# A nanobody against a Nitrobacteraceae AMP-dependent synthetase/ligase domain-containing protein

Target sequence: MSAPEQLTDLANMVRERAKTRGDAIAYEFEGRQTSFSEFDIKTNRVANALIAMGIKPGERIAYLGKNSDFYFELLMGAMKAKVVMAPVNWRLAGPEIAFIVSDCKAPVLFVGPEFITQVRNIKSQLPDVRTVITTEGGAPEWQDFMAWRDAANASDPKDPDQPEGHRDPALYVGHHGQRSKARSATILTWPKPP

Starting nanobody, numbered sequentially along the chain: QVQLVESGGGLVQPGGSLRLSCAASRSLSIFAYIGWYRQAPGKERESVASHMPGRSPVYADSVKGRFTISRDNAKNTVYLQMNSLKPEDTAVYYCTTYSKSEKSVSWGQGTQVTVSS

Computed backbone of the complex, before any changes:
Amino acid sequence: MSAPEQLTDLANMVRERAKTRGDAIAYEFEGRQTSFSEFDIKTNRVANALIAMGIKPGERIAYLGKNSDFYFELLMGAMKAKVVMAPVNWRLAGPEIAFIVSDCKAPVLFVGPEFITQVRNIKSQLPDVRTVITTEGGAPEWQDFMAWRDAANASDPKDPDQPEGHRDPALYVGHHGQRSKARSATILTWPKPP
Amino acid sequence: QVQLVESGGGLVQPGGSLRLSCAASRSLSIFAYIGWYRQAPGKERESVASHMPGRSPVYADSVKGRFTISRDNAKNTVYLQMNSLKPEDTAVYYCTTYSKSEKSVSWGQGTQVTVSS
């Protein structure tokens, strides 16, 4: 089973848990606890925000940041929108980051607070990036993740109120969940339980 | 290991021109990215120009139309033609490359460009 197919199963598990035991803690990060209900809602908003930006299924978005609860929100939200997330290793030098982001043709770059300066310094080298979104603020010239996410609809993209393809979710993720050309060695795993 | 050596910097009057050269110890064909960065005193290092095979060259807004990146594959040399120079172009200019196959970035030692008003 490929990593994208595992993520599809995880998204369906989160949906199921949100219905049956939404108050249970799905994960904890640096003392912040997120319930299954909260995670389901936040990732619905991420998915809808991506769709509202006009990002199509199979297209890529790039993430330059450390692992965090925002990373997992983005990863799951991208999967719900059938968008491929390309995590970029934050230890890489600017020229390699510029190549990787450009090679995957990502129209959106999410950036962690530690890497705002680096992205400013290479931004001119990212011709396909239309929008930069900071995960934890710190750059007034760019959008903020929480404000961007929270302006979007909380409905599950698979709900009757949102168009849903009649296609197998595994097909959208597994067969065309294309490897990011980013040199991510991260194995997509559930965050360790508290 | 790829070595990069810049030359061609110097002192120039506003409105003048300089051509920077960057000699690479390896064939330019191994690089997925070639580029120029600069760092002015008290400022952060910023990208100036770059080229990825199969794409058009890309320039910082502050230099667009004045600077041109180019290459001579036979000499393993990357160039930056800088025209209509301004005092704000004063900086140390660094050549940089990325080899996809070696997953490595290389930097030159830098060459000083000073545009005195």

Every structure and every effect on binding described here is a computational prediction, not a measurement.

## The CDRs opposite target E96, F99 and D128

The first design makes the edits R55→T in CDR2 and Y98→L in CDR3, and the modelled interface deteriorates sharply. In the parent sequence, R55 forms a salt bridge with target D128 and a hydrogen bond to the backbone of target S102. Binder Y98 hydrogen-bonds to target E96 and lies against target E96 and F99. The variant cannot be placed reliably, but threonine has neither arginine's reach nor its charge, and leucine has no aromatic ring.

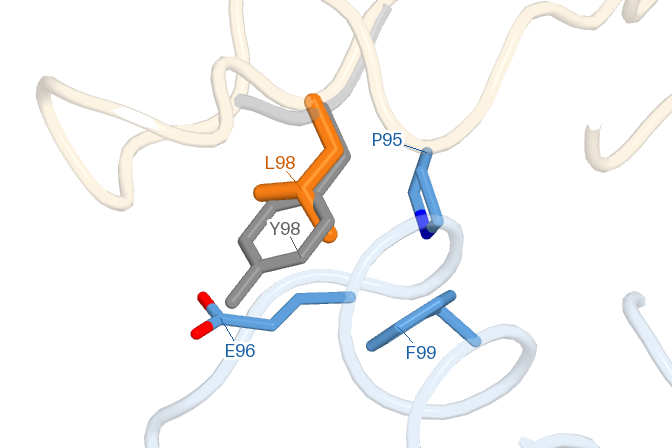
Y98→L is overlaid on the parent's pose near target P95, E96 and F99, with the old side chain gray, the new one orange and target residues blue. Here and below, any dashes link polar atoms that lie close in one sampled model; the description keeps to bonds found in a majority of the models.

Pairing Y33→S in CDR1 with R55→Y is predicted to be very harmful. Binder Y33 normally rests on target P95, a familiar pairing of aromatic ring and proline. Serine is probably too small to replace it, and tyrosine at position 55 cannot make a salt bridge, though no dependable pose shows which loss matters more.

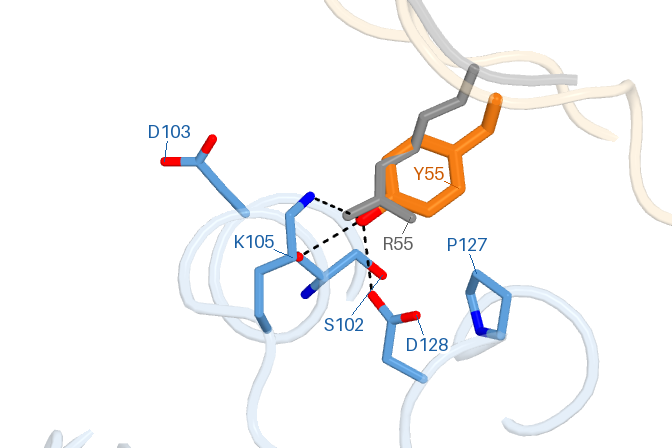
R55→Y is shown with target S102, K105, P127 and D128.

Y33→H with Y98→F is expected to reduce affinity, though less severely. Both edits keep a ring where the parent meets target P95 and F99, which may soften the damage. Phenylalanine lacks the hydroxyl that bonds to target E96, but with the pose uncertain and two edits made, that bond cannot be blamed.

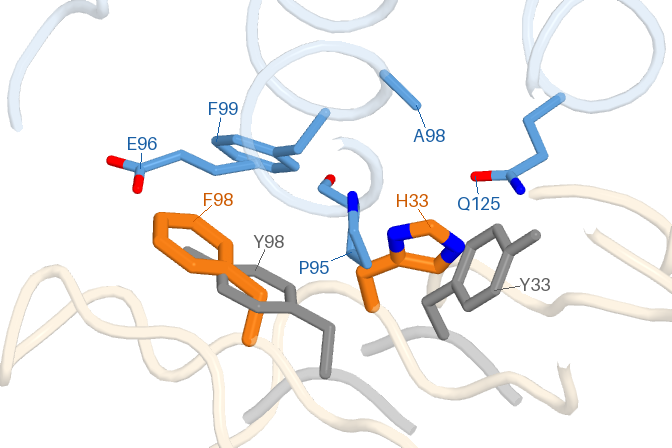
Y33→H and Y98→F appear beside target P95, E96, F99 and Q125.

With Y59→R in CDR2 and Y98→R, the modelled interface deteriorates badly. Binder Y59 only grazes target S124, so position 98 has more contact to lose. Arginine there could in principle pair with target E96, but no convincing complex emerges. A flexible, charged chain may be a poor substitute for a ring beside target F99.

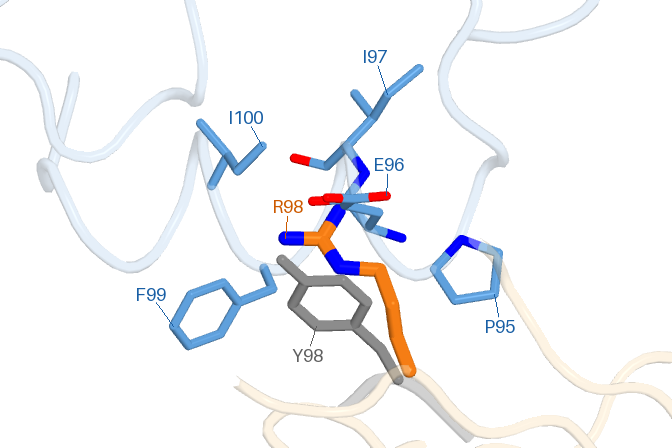
Y98→R is superimposed on the parent's pose near target E96 and F99.

Y33→T together with M52→F in CDR2 is expected to reduce affinity greatly. The parent's M52 lies across target A98, F99 and S102, where a flexible side chain can follow the helix surface. Phenylalanine may be too rigid there, or threonine too short to cover target P95. The new contacts are unresolved.

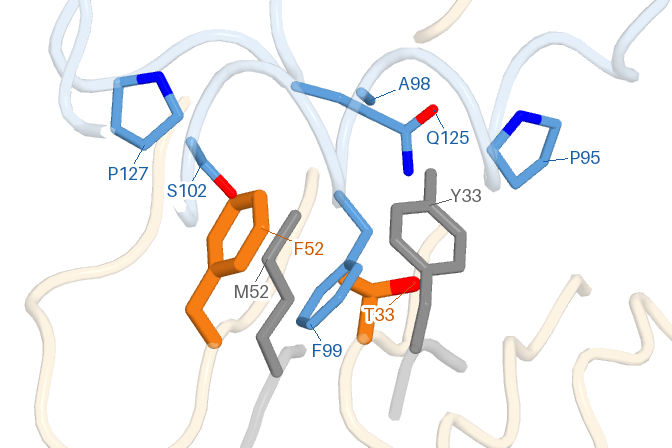
M52→F and Y33→T are drawn with target P95, A98, F99 and S102.

Two CDR3 edits, K103→D and V105→N, are predicted to be strongly harmful. Binder K103 just brushes target E96, while V105 sits against target A93 and P95. In the parent's geometry, the edits would put an acid near an acid and a polar amide on a nonpolar patch. Either could explain why the variant finds no clear placement.

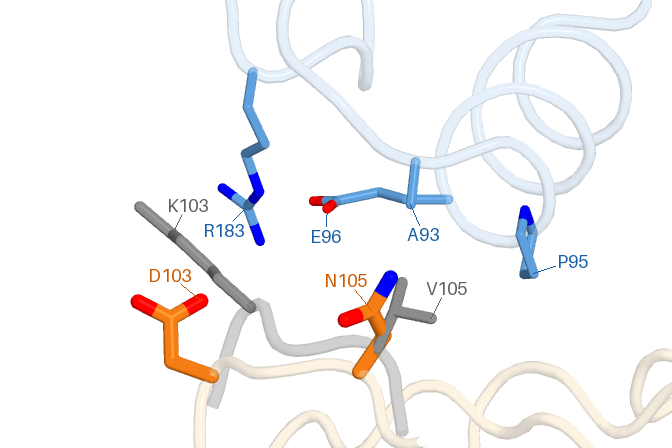
V105→N and K103→D are laid onto the parent's pose by target A93, P95 and E96.

Combining A32→F in CDR1 with Y98→R makes the modelled interface deteriorate steeply. Both original residues touch target F99, so this design brings bulk and charge to the same aromatic side chain. Crowding is plausible, but there is no trustworthy pose to confirm it.

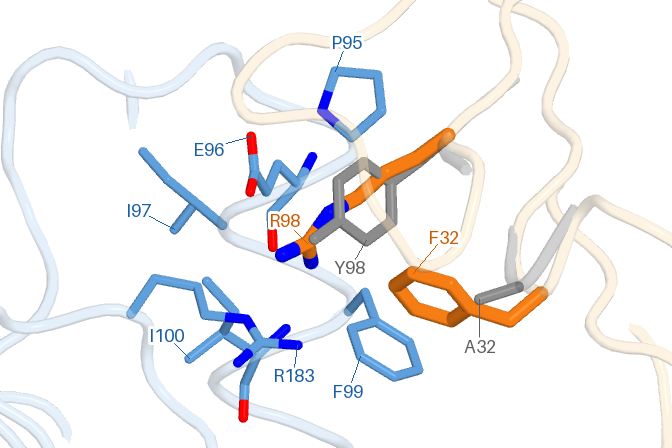
Y98→R and A32→F are overlaid on the parent's pose around target E96 and F99.

K103→R with V105→L is predicted to be harmful. The positive charge near target E96 and the hydrophobic character facing target A93 and P95 both survive, perhaps explaining a smaller setback than with aspartate and asparagine. The placement is still uncertain, and side-chain shape may matter too.

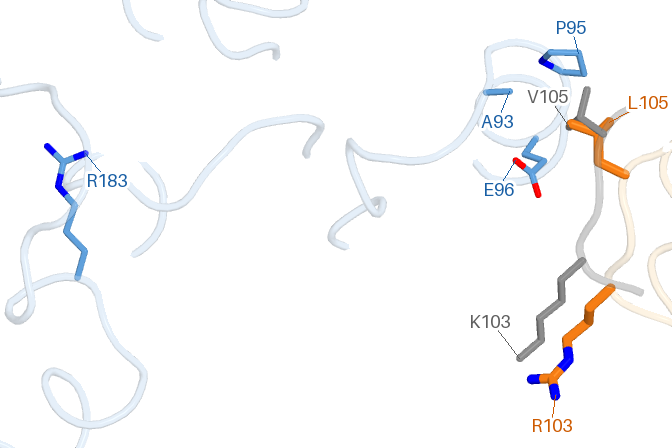
V105→L and K103→R are shown near target A93, P95 and E96.

A large reduction in affinity is expected from Y33→R with K103→D. These edits remove the ring from target P95 and reverse the charge near target E96. Both look unfavorable, and the poorly defined complex does not separate them. The starting nanobody remains the parent sequence.

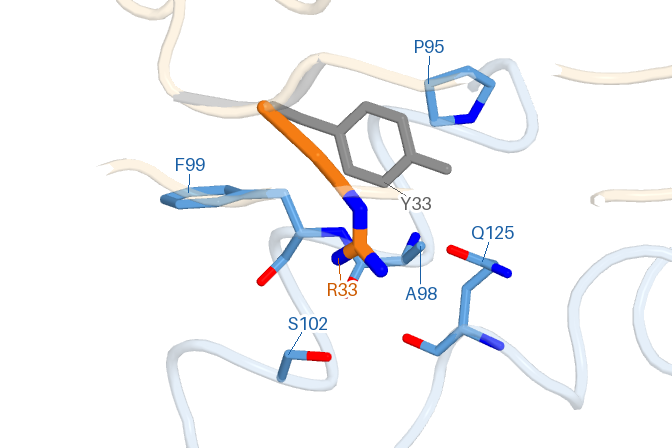
Y33→R is set onto the parent's pose with target P95, A98 and Q125.

## Around target F99, S124 and Q125

With A32→V and Y59→N, the modelled interface improves, and both edits enter the parent sequence. Valine keeps the contact with target F99 and may offer it more hydrophobic surface, while asparagine, like tyrosine, hardly reaches target S124. In the framework, binder Y37 loses target I122, binder E44 loses target T117, and binder S47 gives up a backbone-to-backbone hydrogen bond with target N121. The contacts do not readily explain the gain.

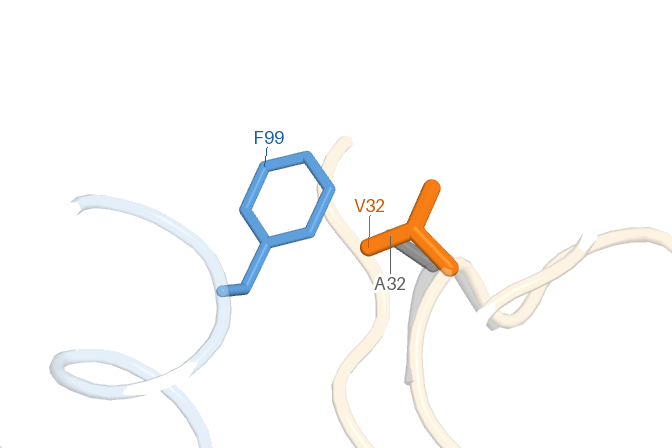
A32→V is shown beside target F99.

The CDR2 edits S50→A and V58→A are expected to enhance affinity, and both are carried forward. Each position touches target Q125 before and after. Elsewhere, binder Y33 gains contact with target A98, and binder R55 adds a hydrogen bond to target S102. The smaller side chains may let this face settle closer, although neither edit can take the credit alone.

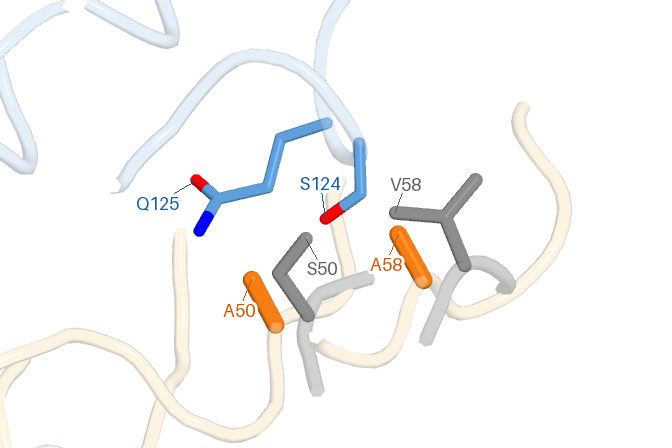
V58→A and S50→A appear with target S124 and Q125.

## Along the target surface from P95 to D128

Y33→F with Y98→F is predicted to be very harmful against this updated parent sequence. Both rings keep packing, F33 against target P95 and A98, and F98 against target E96 and F99. However, position 33 loses its hydrogen bond and packing with target Q125, position 98 loses its hydrogen bond to target E96, and binder R55 loses its added bond to target S102. New framework contacts from R45, E46 and S47 to target N121 apparently do not compensate. At least one of the two hydroxyls seems important.

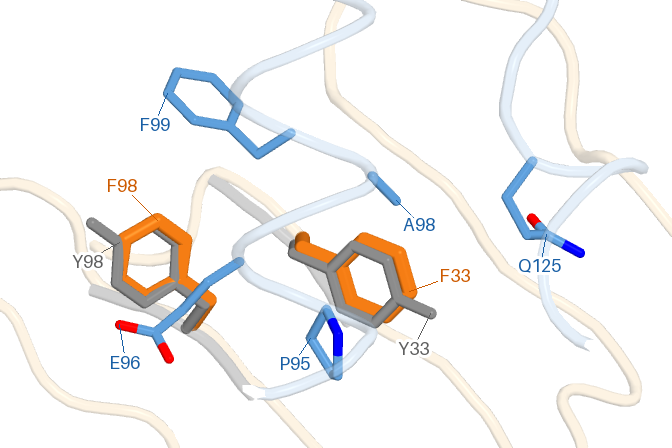
Y33→F and Y98→F are drawn with target P95, E96, A98, F99 and Q125.

The modelled interface deteriorates severely with V32→T and Y33→R, and the nanobody has no reliable placement. Threonine keeps valine's shape but would bring a hydroxyl to target F99. Arginine can donate hydrogen bonds, yet probably cannot both cover target P95 and A98 and meet target Q125 as tyrosine does.

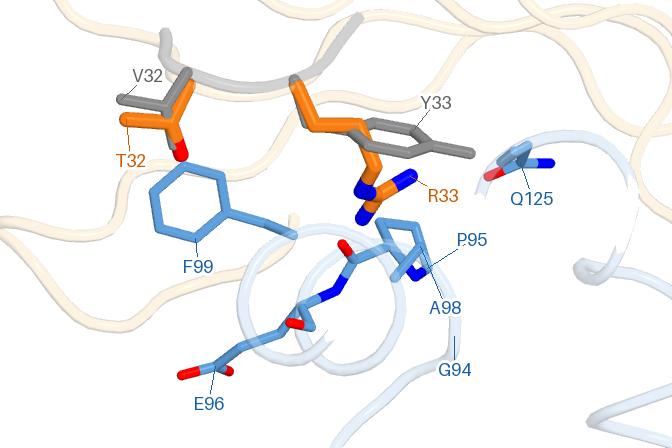
Y33→R and V32→T are overlaid on the parent's pose near target P95, A98, F99 and Q125.

A50→H with M52→Y is expected to reduce affinity sharply. Both parent residues touch target Q125, and M52 also reaches target F99 and S102. Two rings may overfill this space, which would fit the earlier gain with small CDR2 residues, though the variant's own contacts cannot be read.

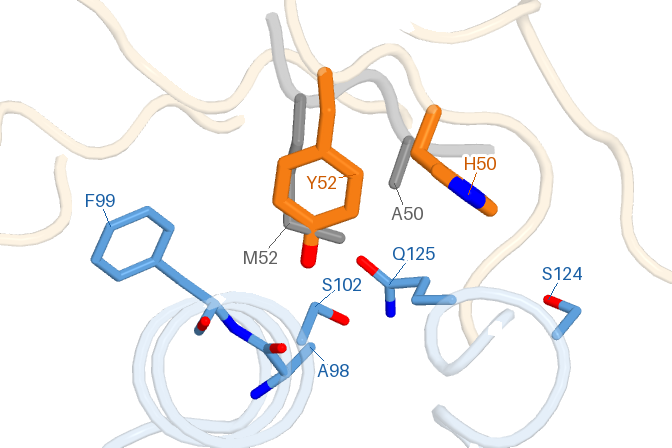
M52→Y and A50→H are shown among target F99, S102 and Q125.

Y33→F with V105→G is predicted to do great harm, leaving no credible pose. Glycine removes the side chain that meets target A93 and P95, and may loosen CDR3. Phenylalanine again lacks the hydroxyl for target Q125, so either edit could contribute.

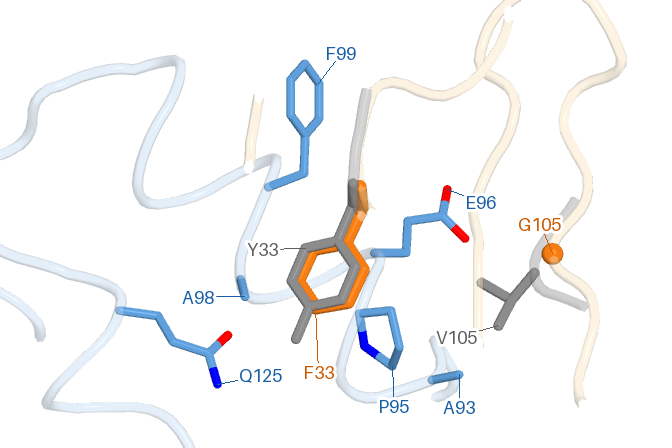
Y33→F and V105→G are placed on the parent's pose with target A93, P95 and Q125.

For R55→K with the CDR3 edit T96→M, the expected reduction in affinity is large. Lysine keeps the charge, but may not bridge target S102 and D128 as arginine's broad guanidinium group does. Methionine may be too long for the space threonine occupies against target P95. The complex is too uncertain to distinguish these explanations.

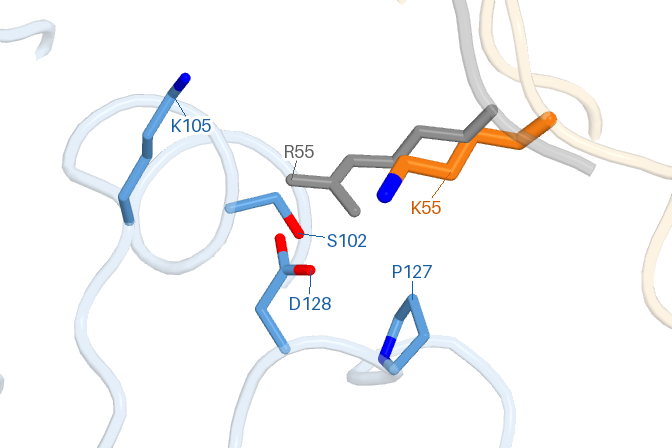
R55→K appears with target S102, K105, P127 and D128.

N59→S with Y98→F is predicted to be helpful, and both edits are kept. By now, binder position 59 hydrogen-bonds to target S124 through its backbone, and serine preserves this. Binder F98 still lies against target E96 and F99 but gives up the hydrogen bond, so the contacts leave the gain unexplained. That bond looks dispensable here. Since Y98→F fares so poorly with Y33→F in the same parent sequence, suspicion falls on position 33, although serine could also be offsetting a cost.

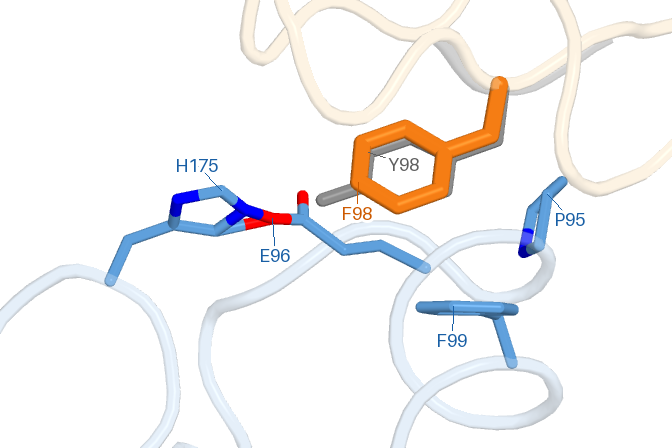
Y98→F is shown with target P95, E96 and F99.

## The whole interface

This last design is the best overall. It carries A32→V, S50→A, V58→A, Y59→S and Y98→F, and its modelled interface is confidently placed and greatly improved over the start.

Final nanobody: QVQLVESGGGLVQPGGSLRLSCAASRSLSIFVYIGWYRQAPGKERESVAAHMPGRSPASADSVKGRFTISRDNAKNTVYLQMNSLKPEDTAVYYCTTFSKSEKSVSWGQGTQVTVSS

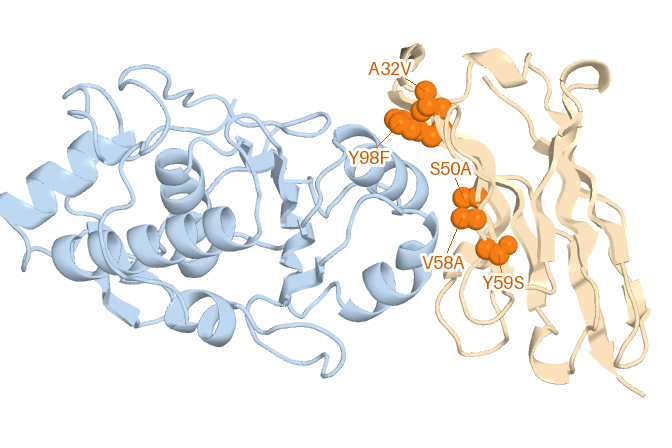
The final complex has the target in pale blue and the binder in pale orange, with side chains that differ from the start as orange spheres.

The predictions favor a binder that covers target P95 and F99 with closely fitting, largely nonpolar surfaces. Binder Y33, Y37, T96, V105 and W107 surround the proline, while binder V32, M52, F98 and K100 meet the phenylalanine. Polar contacts complete the site, with binder Y33 and S47 bonding to target Q125, and binder R55 to target S102 and D128.

Because every edit comes in a pair, the preferences at single binder positions are inferences. The models favor tyrosine at 33, arginine at 55, flexible methionine at 52 and an aromatic ring at 98, where the hydroxyl appears optional. They also favor compact side chains, with valine at 32 and 105, threonine at 96, alanine at 50 and 58, and serine at 59. They disfavor designs that replace Y33 or R55, put rings at 32, 50 or 52, remove the ring at 98, or place an acid at 103 near target E96.